# Mutating a minibinder against cerato-platanin

The binder covers a surface of the fungal protein cerato-platanin that is mostly loops, with a few helix and strand residues, and mixes acidic, polar and hydrophobic side chains.

Target sequence: MKFASSIFSLLALALPAFSQTTTQTLSYDTAYDNSSELLSNLACSDGEYGLETKGYNTLGELPNFPNVGGVYTVTGWDSPGCGTCYNVTYGSTSIFILAVDVSLEGFNVAQAAMNTLTGNLASELGRINVQTTQVDASYCGISA

Starting binder, 81 residues: QKKQTKEQVVRVMRAGVRQFVSQSASPEAKDLAAKFLREAEKDPKAFIEFMKKNPELFVPPDPEIEAAFEAFLARLEAGLQ

In silico complex, binder last:
């Protein structure tokens, strides 16, 4: 046989990182609807994992704006959770949310994003439960 | 994780304070959050002490939420050291 046996070891190293679906809360903050909001005002600003380091300066420059917000996996400035992407589902509707800031609980997103999830009921509902799965950053338009 | 500048800590504080206060979902709560943020930006260390002494202004009396709030305040303090 050709040297396909050494690829067996590479295949074991390619174990998929199965993202588990979790139930999280989701709320909105209109600060994330502001296309001119500077990333330098947010936790995911400069630094190794920040989005300024990837060449963005405002929320509006992000490829998936306004589907952005704070996510509980971002625990502080320059968290490794910065720039991660989530498939967020409410009922039959799903959107991709890019993590740009800290959230102390669940997701805290642009009102426009929550309106898309809820059929324009963000202000009436205020806070909902969603199913979330981390997905590759490319689903949010962020290249590695 | 790493030591942070005052500005970096204020970015985290801003996100957390906004989230705790504005989730009350009223125009009065949003105005109050703006006032809190202005005070926090002036003196973040003093504002952390204010929050520690007055947790009932920020979180309901729920043990899990109170614990999360205390952990958040500890993270802010650690960043300022």
């Amino acid at each position: 046989m050709k040297f396909a046996s050494s690829i067996f070891s590479l295949l074991a190293l390619a174990l998929p990182a199965f993202s588990q679906t979790t139930t999280q809360t989701l709320s909105y903050d209109t600060a994330y609807d502001n296309s001119s909001e500077l990333l330098s005002n947010l936790a995911c600003s400069d630094g190794e994992y920040g989005l300024e380091t990837k060449g963005y300066n405002t929320l509006g420059e992000l490829p998936n704006f306004p589907n952005v917000g704070g996510v509980y996996t971002v625990t502080g400035w320059d968290s490794p959770g910065c720039g991660t992407c989530y498939n967020v589902t409410y009922g039959s509707t799903s959107i991709f949310i890019l993590a740009v800031d800290v959230s102390l609980e669940g997701f805290n997103v642009a009102q426009a994003a929550m309106n898309t999830l809820t059929g324009n009921l963000a202000s009436e509902l205020g806070r909902i439960n969603v199913q979330t799965t981390q997905v590759d950053a490319s689903y949010c338009g962020i290249s590695a | 994780q790493k030591k942070q500048t005052k500005e970096q800590v204020v970015r985290v504080m801003r996100a957390g304070v906004r989230q705790f206060v504005s989730q009350s979902a009223s125009p009065e709560a949003k105005d109050l959050a703006a006032k809190f943020l202005r005070e926090a930006e002036k003196d973040p260390k003093a504002f952390i002490e204010f929050m520690k002494k007055n947790p009932e202004l920020f979180v309901p009396p729920d043990p899990e939420i109170e614990a999360a709030f205390e952990a958040f305040l500890a993270r802010l303090e650690a960043g300022l050291q």

All structures and binding effects here are computed predictions, not measurements. Each design is compared with the parent sequence, the best binder so far, and its mutations carry forward only where stated. Residues belong to the binder unless assigned to the target.

## Design 1

What should Ala15Gly with Phe72Ala do to binding? It is predicted to weaken it greatly. In the parent, Ala15 in helix 1 grazes target Tyr32, Asp101 and Val102, while Phe72 in helix 4 rests against target Leu104. No reliable pose emerges, perhaps because glycine loosens the helix and alanine removes hydrophobic surface.

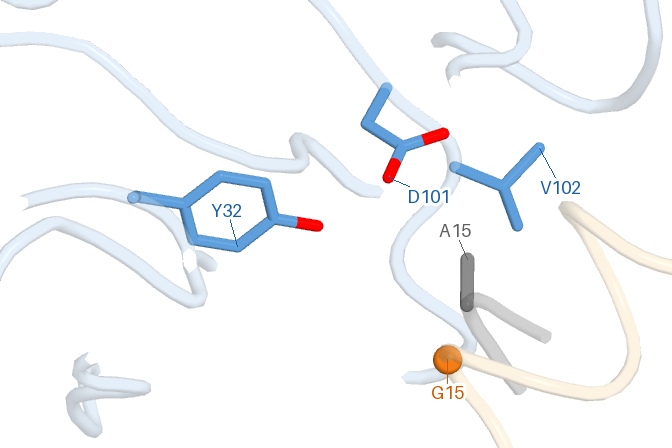
Ala15Gly overlaid on the parent pose, with the old side chain gray, the new orange, and target Tyr32, Asp101 and Val102 blue. The close-ups each come from a single predicted structure, whose polar contacts are dashed; the text counts only contacts that most of the models share.

## Design 2

Do Arg14Lys and Phe72Leu make the binder less sticky? Yes, much less, by prediction. Arg14 in helix 1 hydrogen-bonds to the backbone of target Asn41, and Phe72 meets target Leu104. The smaller replacements may fall short, though their placement is uncertain.

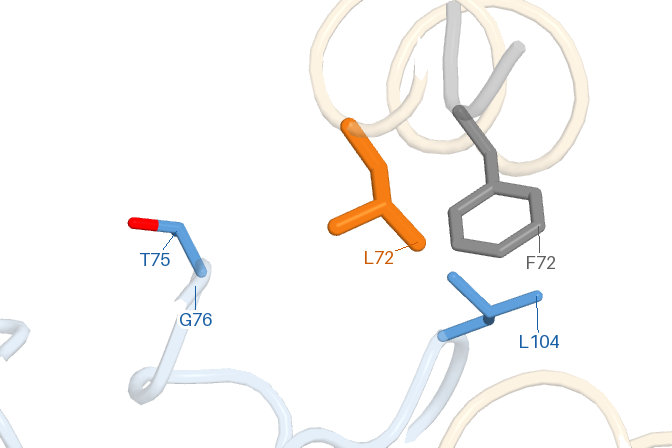
Phe72Leu with target Thr75, Gly76 and Leu104.

## Design 3

Where does Lys2Pro with Ala15Thr stand against the parent sequence? Far behind in predicted binding, with no dependable pose. Lys2, in the opening loop, touches target Trp77 and forms a salt bridge with target Asp78. Proline lacks that charge, and branched threonine may fit position 15 poorly.

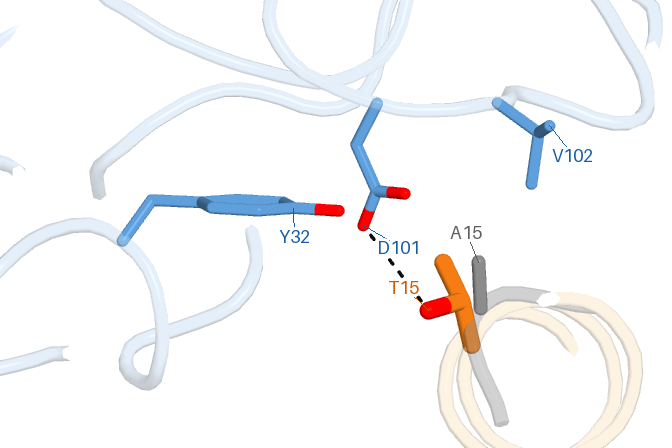
Ala15Thr with target Tyr32, Asp101 and Val102.

## Design 4

Is Lys2Ser with Lys30Asn an improvement or a regression? A predicted regression. Short, neutral Ser2 loses the contacts with target Trp77 and Asp78. Position 30 in helix 2 has no lasting target contact before or after, so position 2 seems the likelier cause, though it is not isolated.

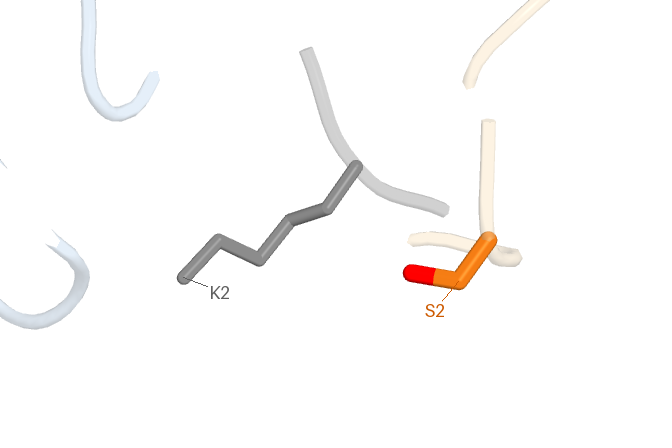
Lys2Ser, with the parent binder overlaid on the new pose.

## Design 5

Is Arg11Gly with Val12Ala predicted to give the better binder? No, a far worse one, without a clear pose. From helix 1, Arg11 hydrogen-bonds to target Ser40 and Ser45 and pairs with Asp46, while Val12 sits against target Gly76, Trp77 and Val102. Trimming both plausibly removes much of this contact.

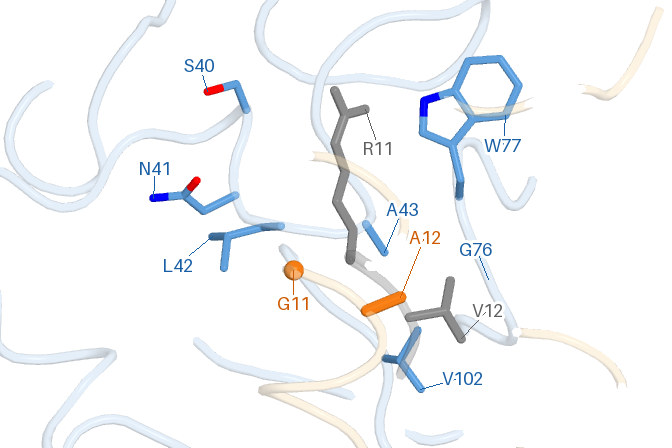
Arg11Gly and Val12Ala with target Ser40, Asn41, Leu42, Gly76, Trp77 and Val102.

## Design 6

Which binds more strongly, the parent sequence or Gln4Tyr with Arg75Phe? The parent, by a wide predicted margin. Loop residue Gln4 leans on target Trp77, and Arg75 in helix 4 brushes target Thr75 and Leu104. The variant cannot be placed reliably, and these modest contacts do not explain why.

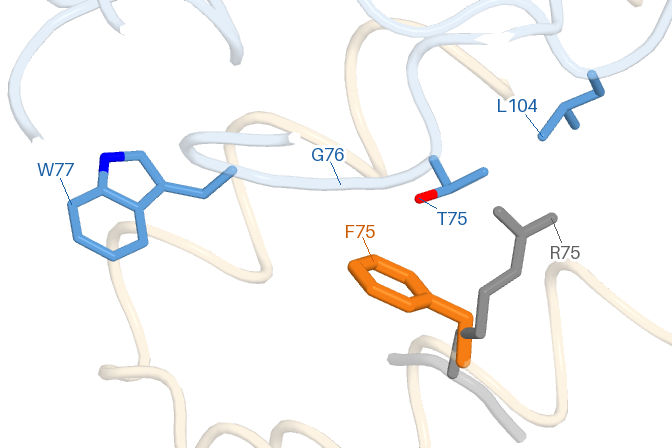
Arg75Phe with target Thr75, Gly76, Trp77 and Leu104.

## Design 7

What would you expect from Ala15Gly with Arg18Tyr? Weaker binding is predicted, and the pose is uncertain. Arg18 in helix 1 forms salt bridges with target Asp29 and Asp101, which neutral tyrosine cannot reproduce. Glycine also removes the methyl group near target Val102.

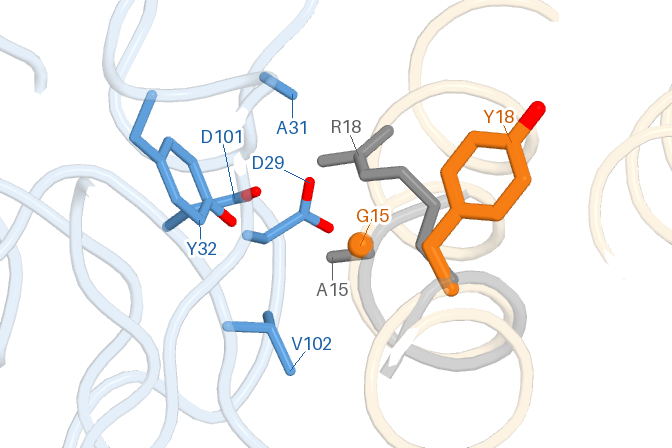
Arg18Tyr and Ala15Gly with target Asp29, Tyr32, Asp101 and Val102.

## Design 8

Does the binder lose grip with Arg18Lys and Lys30Gln? Yes, it is predicted to, and no firm pose results. Lysine keeps the charge but may not span target Asp29 and Asp101 as arginine's broad tip does. Lys30 has no steady target contact, although an indirect effect remains possible.

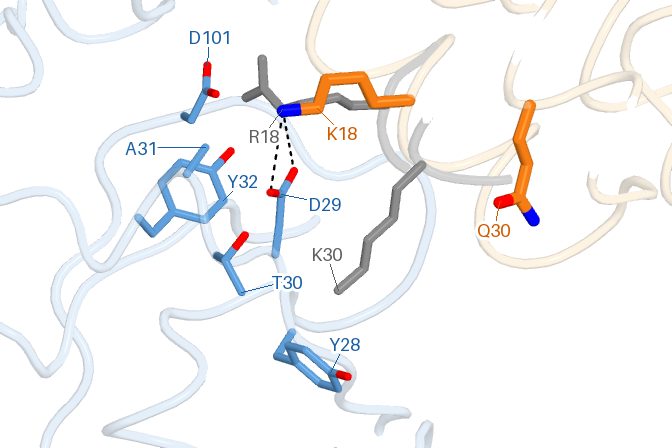
Arg18Lys and Lys30Gln with target Tyr28, Asp29, Tyr32 and Asp101.

## Design 9

How does Arg11Lys with Ala25Arg compare with the parent sequence? It comes out ahead in predicted binding. Lys11 keeps the hydrogen bonds to target Ser40 and Ser45, the Asp46 salt bridge and the Leu42 contact. Loop position 25 makes no steady contact either way, and Gln4 loses its contact with target Trp77, so the contacts do not explain the gain. Both mutations carry forward.

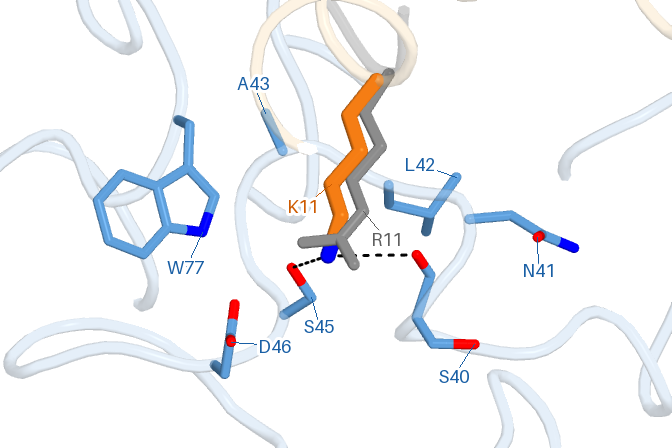
Arg11Lys with target Ser40, Leu42, Ser45 and Asp46.

## Design 10

Is Gln8Ile with Ala15Met a step forward or back? A large predicted step back. Gln8 in helix 1 lies against target Trp77, and Ala15 skims target Asp101 and Val102. Methionine may crowd the interface, or isoleucine may suit the tryptophan poorly, but no trustworthy pose settles it.

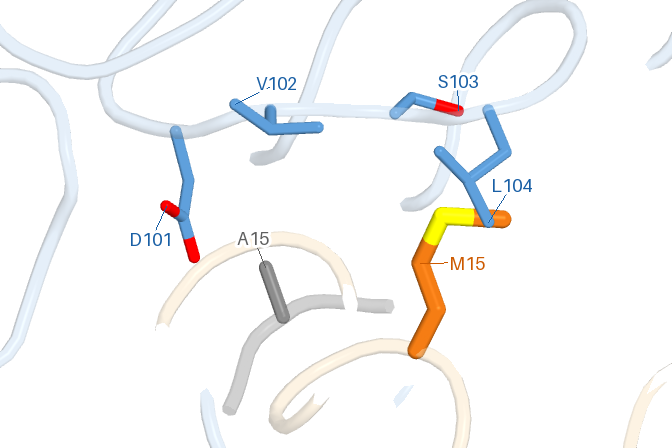
Ala15Met overlaid on the parent pose, with target Asp101, Val102, Ser103 and Leu104.

## Design 11

Do Val12Ser and Ser22Met give the better predicted binder? Yes, by far. Val12 touches target Gly76 and Val102, whereas Ser12 keeps Gly76 and hydrogen-bonds to the backbone of target Trp77. A small hydroxyl may suit that polar backbone, though neither mutation is tested alone. Position 22 in helix 1 has no steady contact in either form.

Elsewhere, Gln4 regains target Trp77, Ala15 settles against target Val102, and Arg25 hydrogen-bonds to the backbone of target Tyr28. Lys11 loses target Leu42, and Arg18 loses its bridge to target Asp101. Both mutations join the parent sequence.

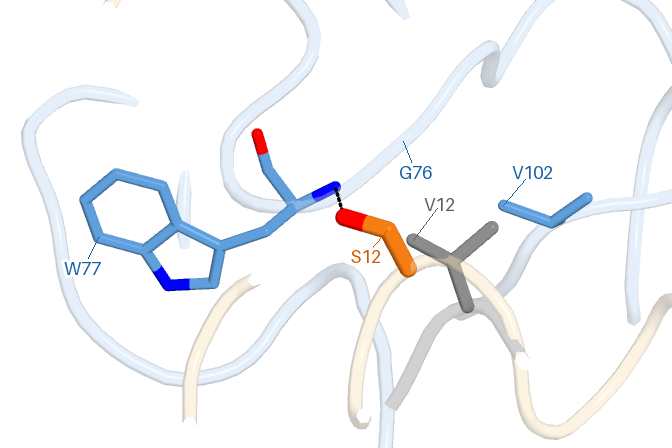
Val12Ser with target Gly76, Trp77 and Val102.

## Design 12

How should Gln8Leu with Ser12Val affect binding? It is expected to weaken it sharply, with no settled pose. Both parent residues meet target Trp77, and valine cannot make serine's side-chain hydrogen bond. Earlier parents dock with Val12, however, so Leu8 may contribute too.

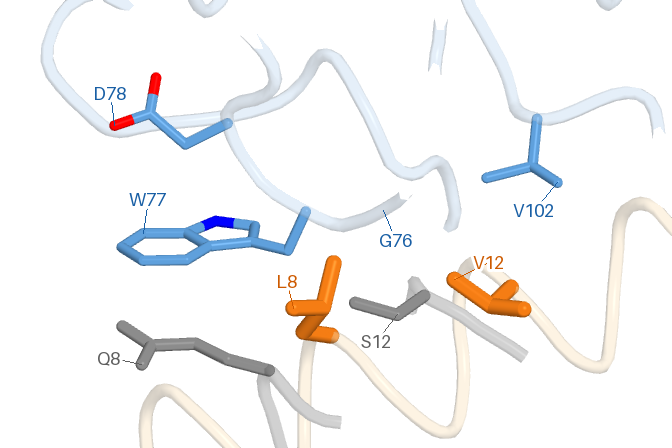
Ser12Val and Gln8Leu overlaid on the parent pose, with target Gly76, Trp77, Asp78 and Val102.

## Design 13

Is the binder less sticky with Arg14Lys and Ala15Leu? Yes, far less in the prediction. In this parent, Arg14 pairs with target Glu37 and touches Asn41, while Ala15 fits against target Val102. Shorter reach at 14 or added bulk at 15 could explain the lack of a reliable pose.

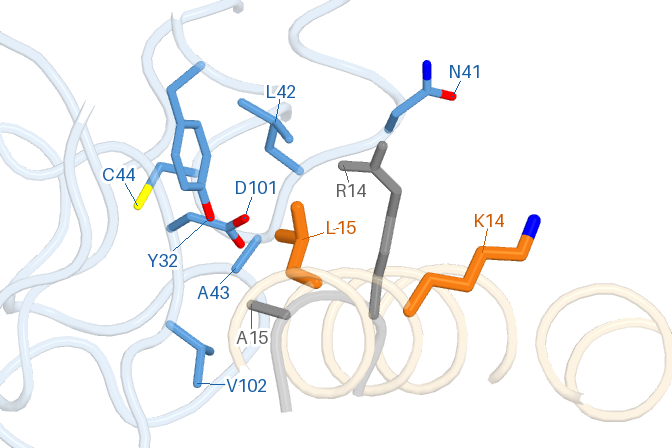
Ala15Leu and Arg14Lys overlaid on the parent pose, with target Tyr32, Asn41, Asp101 and Val102.

## Design 14

Where does Phe20Leu with Phe69Ile fall relative to the parent sequence? Far behind in computed binding. Both rings, from helices 1 and 4, press on target Leu104. Leu20 keeps that contact, but Ile69 does not. Gln19 and Arg25 lose hydrogen bonds to the backbones of target Glu105 and Tyr28, and Glu64 approaches the like-charged target Glu105. The rings may therefore help position the wider interface.

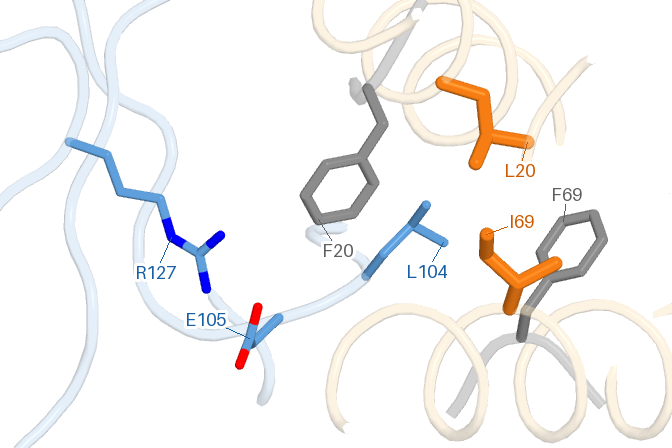
Phe20Leu and Phe69Ile with target Leu104, Glu105 and Arg127.

## Design 15

Is Ala68Leu with Arg75Gln a gain or a loss? A large predicted loss. In helix 4, position 68 goes from grazing target Leu104 to resting on target Glu105. Gln75 keeps arginine's contact with target Thr75 and adds a hydrogen bond. These contacts leave the decline unexplained.

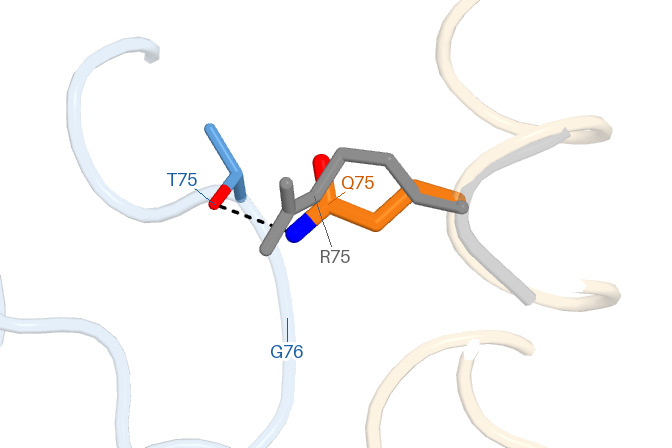
Arg75Gln with target Thr75 and Gly76.

## Design 16

Is Arg14Gln with Phe72Gln predicted to bind better? No, far worse, with its placement unresolved. Glutamine supplies neither Arg14's charge for target Glu37 nor Phe72's hydrophobic ring for target Val102 and Leu104, and either loss could matter.

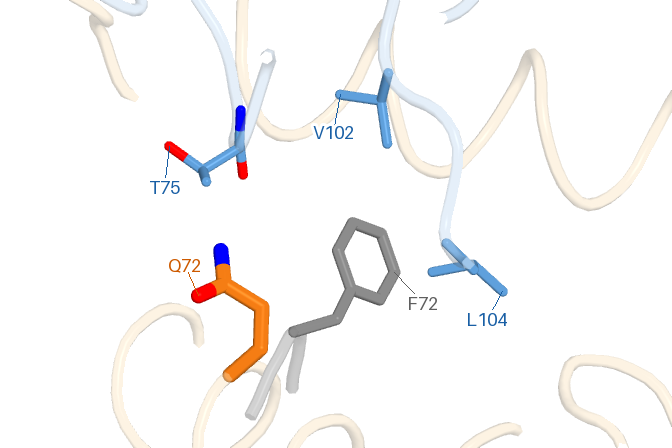
Phe72Gln overlaid on the parent pose, with target Thr75, Val102 and Leu104.

## Design 17

Which holds the target more tightly, Arg18Leu with Phe69Asp or the parent sequence? The parent is predicted to, by far. Leucine cannot form Arg18's salt bridge with target Asp29, and aspartate puts a charge where Phe69 covers target Leu104. Both seem unfavorable, and no convincing pose appears.

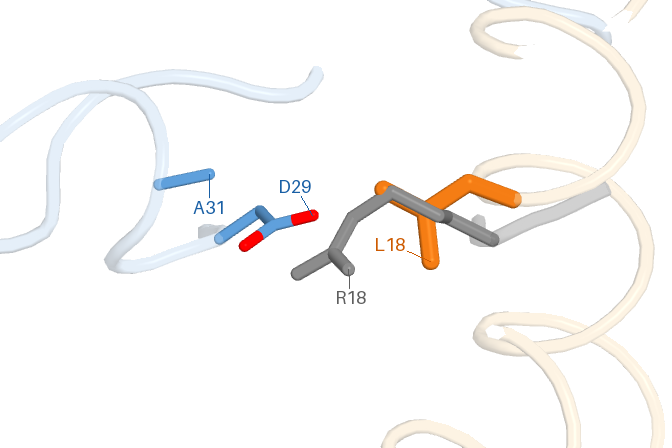
Arg18Leu overlaid on the parent pose, with target Asp29 and Ala31.

## Design 18

What effect should Gln19Leu with Arg25Met have? Much weaker predicted binding, with an uncertain pose. Gln19 in helix 1 hydrogen-bonds to target Ser103 and the backbones of Leu104 and Glu105, while Arg25 bonds to the backbone of target Tyr28. Hydrophobic replacements presumably forfeit these bonds.

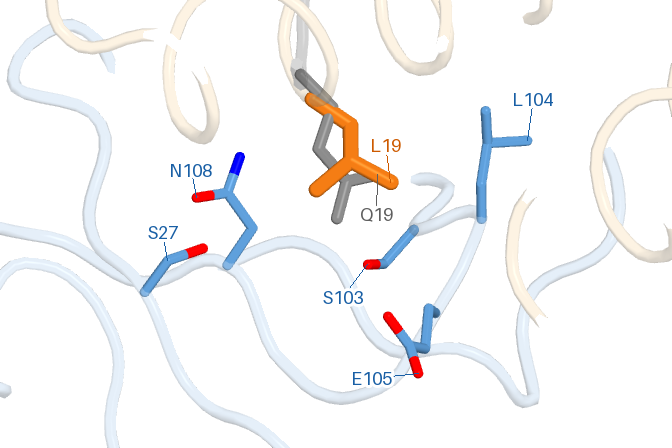
Gln19Leu with target Ser103, Leu104, Glu105 and Asn108.

## Design 19

Do Ser12Ala and Arg18His loosen the binder's hold? Yes, greatly, as modelled. Alanine lacks the hydroxyl for the backbone of target Trp77, and shorter, mostly neutral histidine is probably a poor partner for target Asp29. No dependable pose is found.

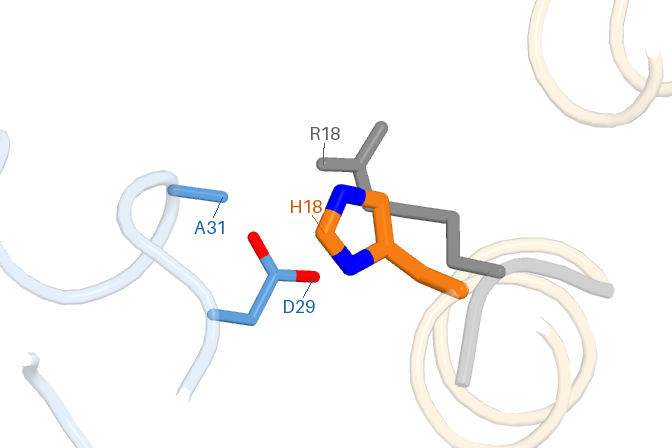
Arg18His overlaid on the parent pose, with target Asp29 and Ala31.

## What does this target want from a binder?

Design 11 is the best overall, predicted to bind far better than the start. It carries Arg11Lys, Val12Ser, Ser22Met and Ala25Arg.

Final sequence: QKKQTKEQVVKSMRAGVRQFVMQSRSPEAKDLAAKFLREAEKDPKAFIEFMKKNPELFVPPDPEIEAAFEAFLARLEAGLQ

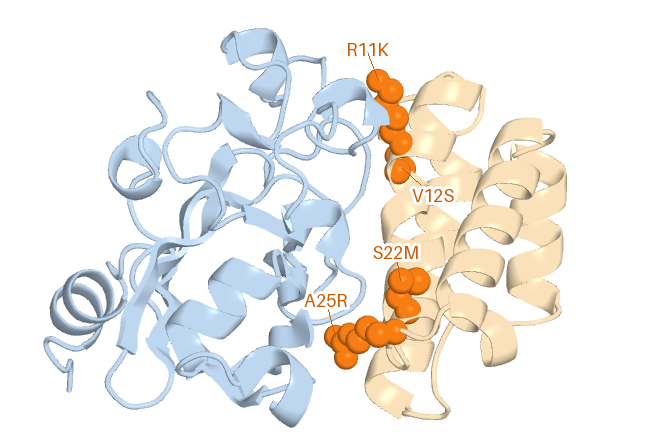
The final complex, with the target pale blue, the binder pale orange and side chains changed from the start as orange spheres.

The predictions favor positive charges facing the target's acids: Lys2 at Asp78, Lys11 at Asp46, Arg14 at Glu37 and Arg18 at Asp29. They favor hydrogen bonds to the target backbone from Ser12, Gln19 and Arg25, and a small alanine at 15. Phe20, Phe69 and Phe72 give target Leu104 aromatic cover, while Gln4 and Gln8 lie against target Trp77.

They disfavor removing those charges, substituting lysine at 14 or 18, placing glycine or larger residues at 15, replacing the aromatic rings, and making the polar contacts hydrophobic. Because every design changes two residues, each single-position preference remains an inference.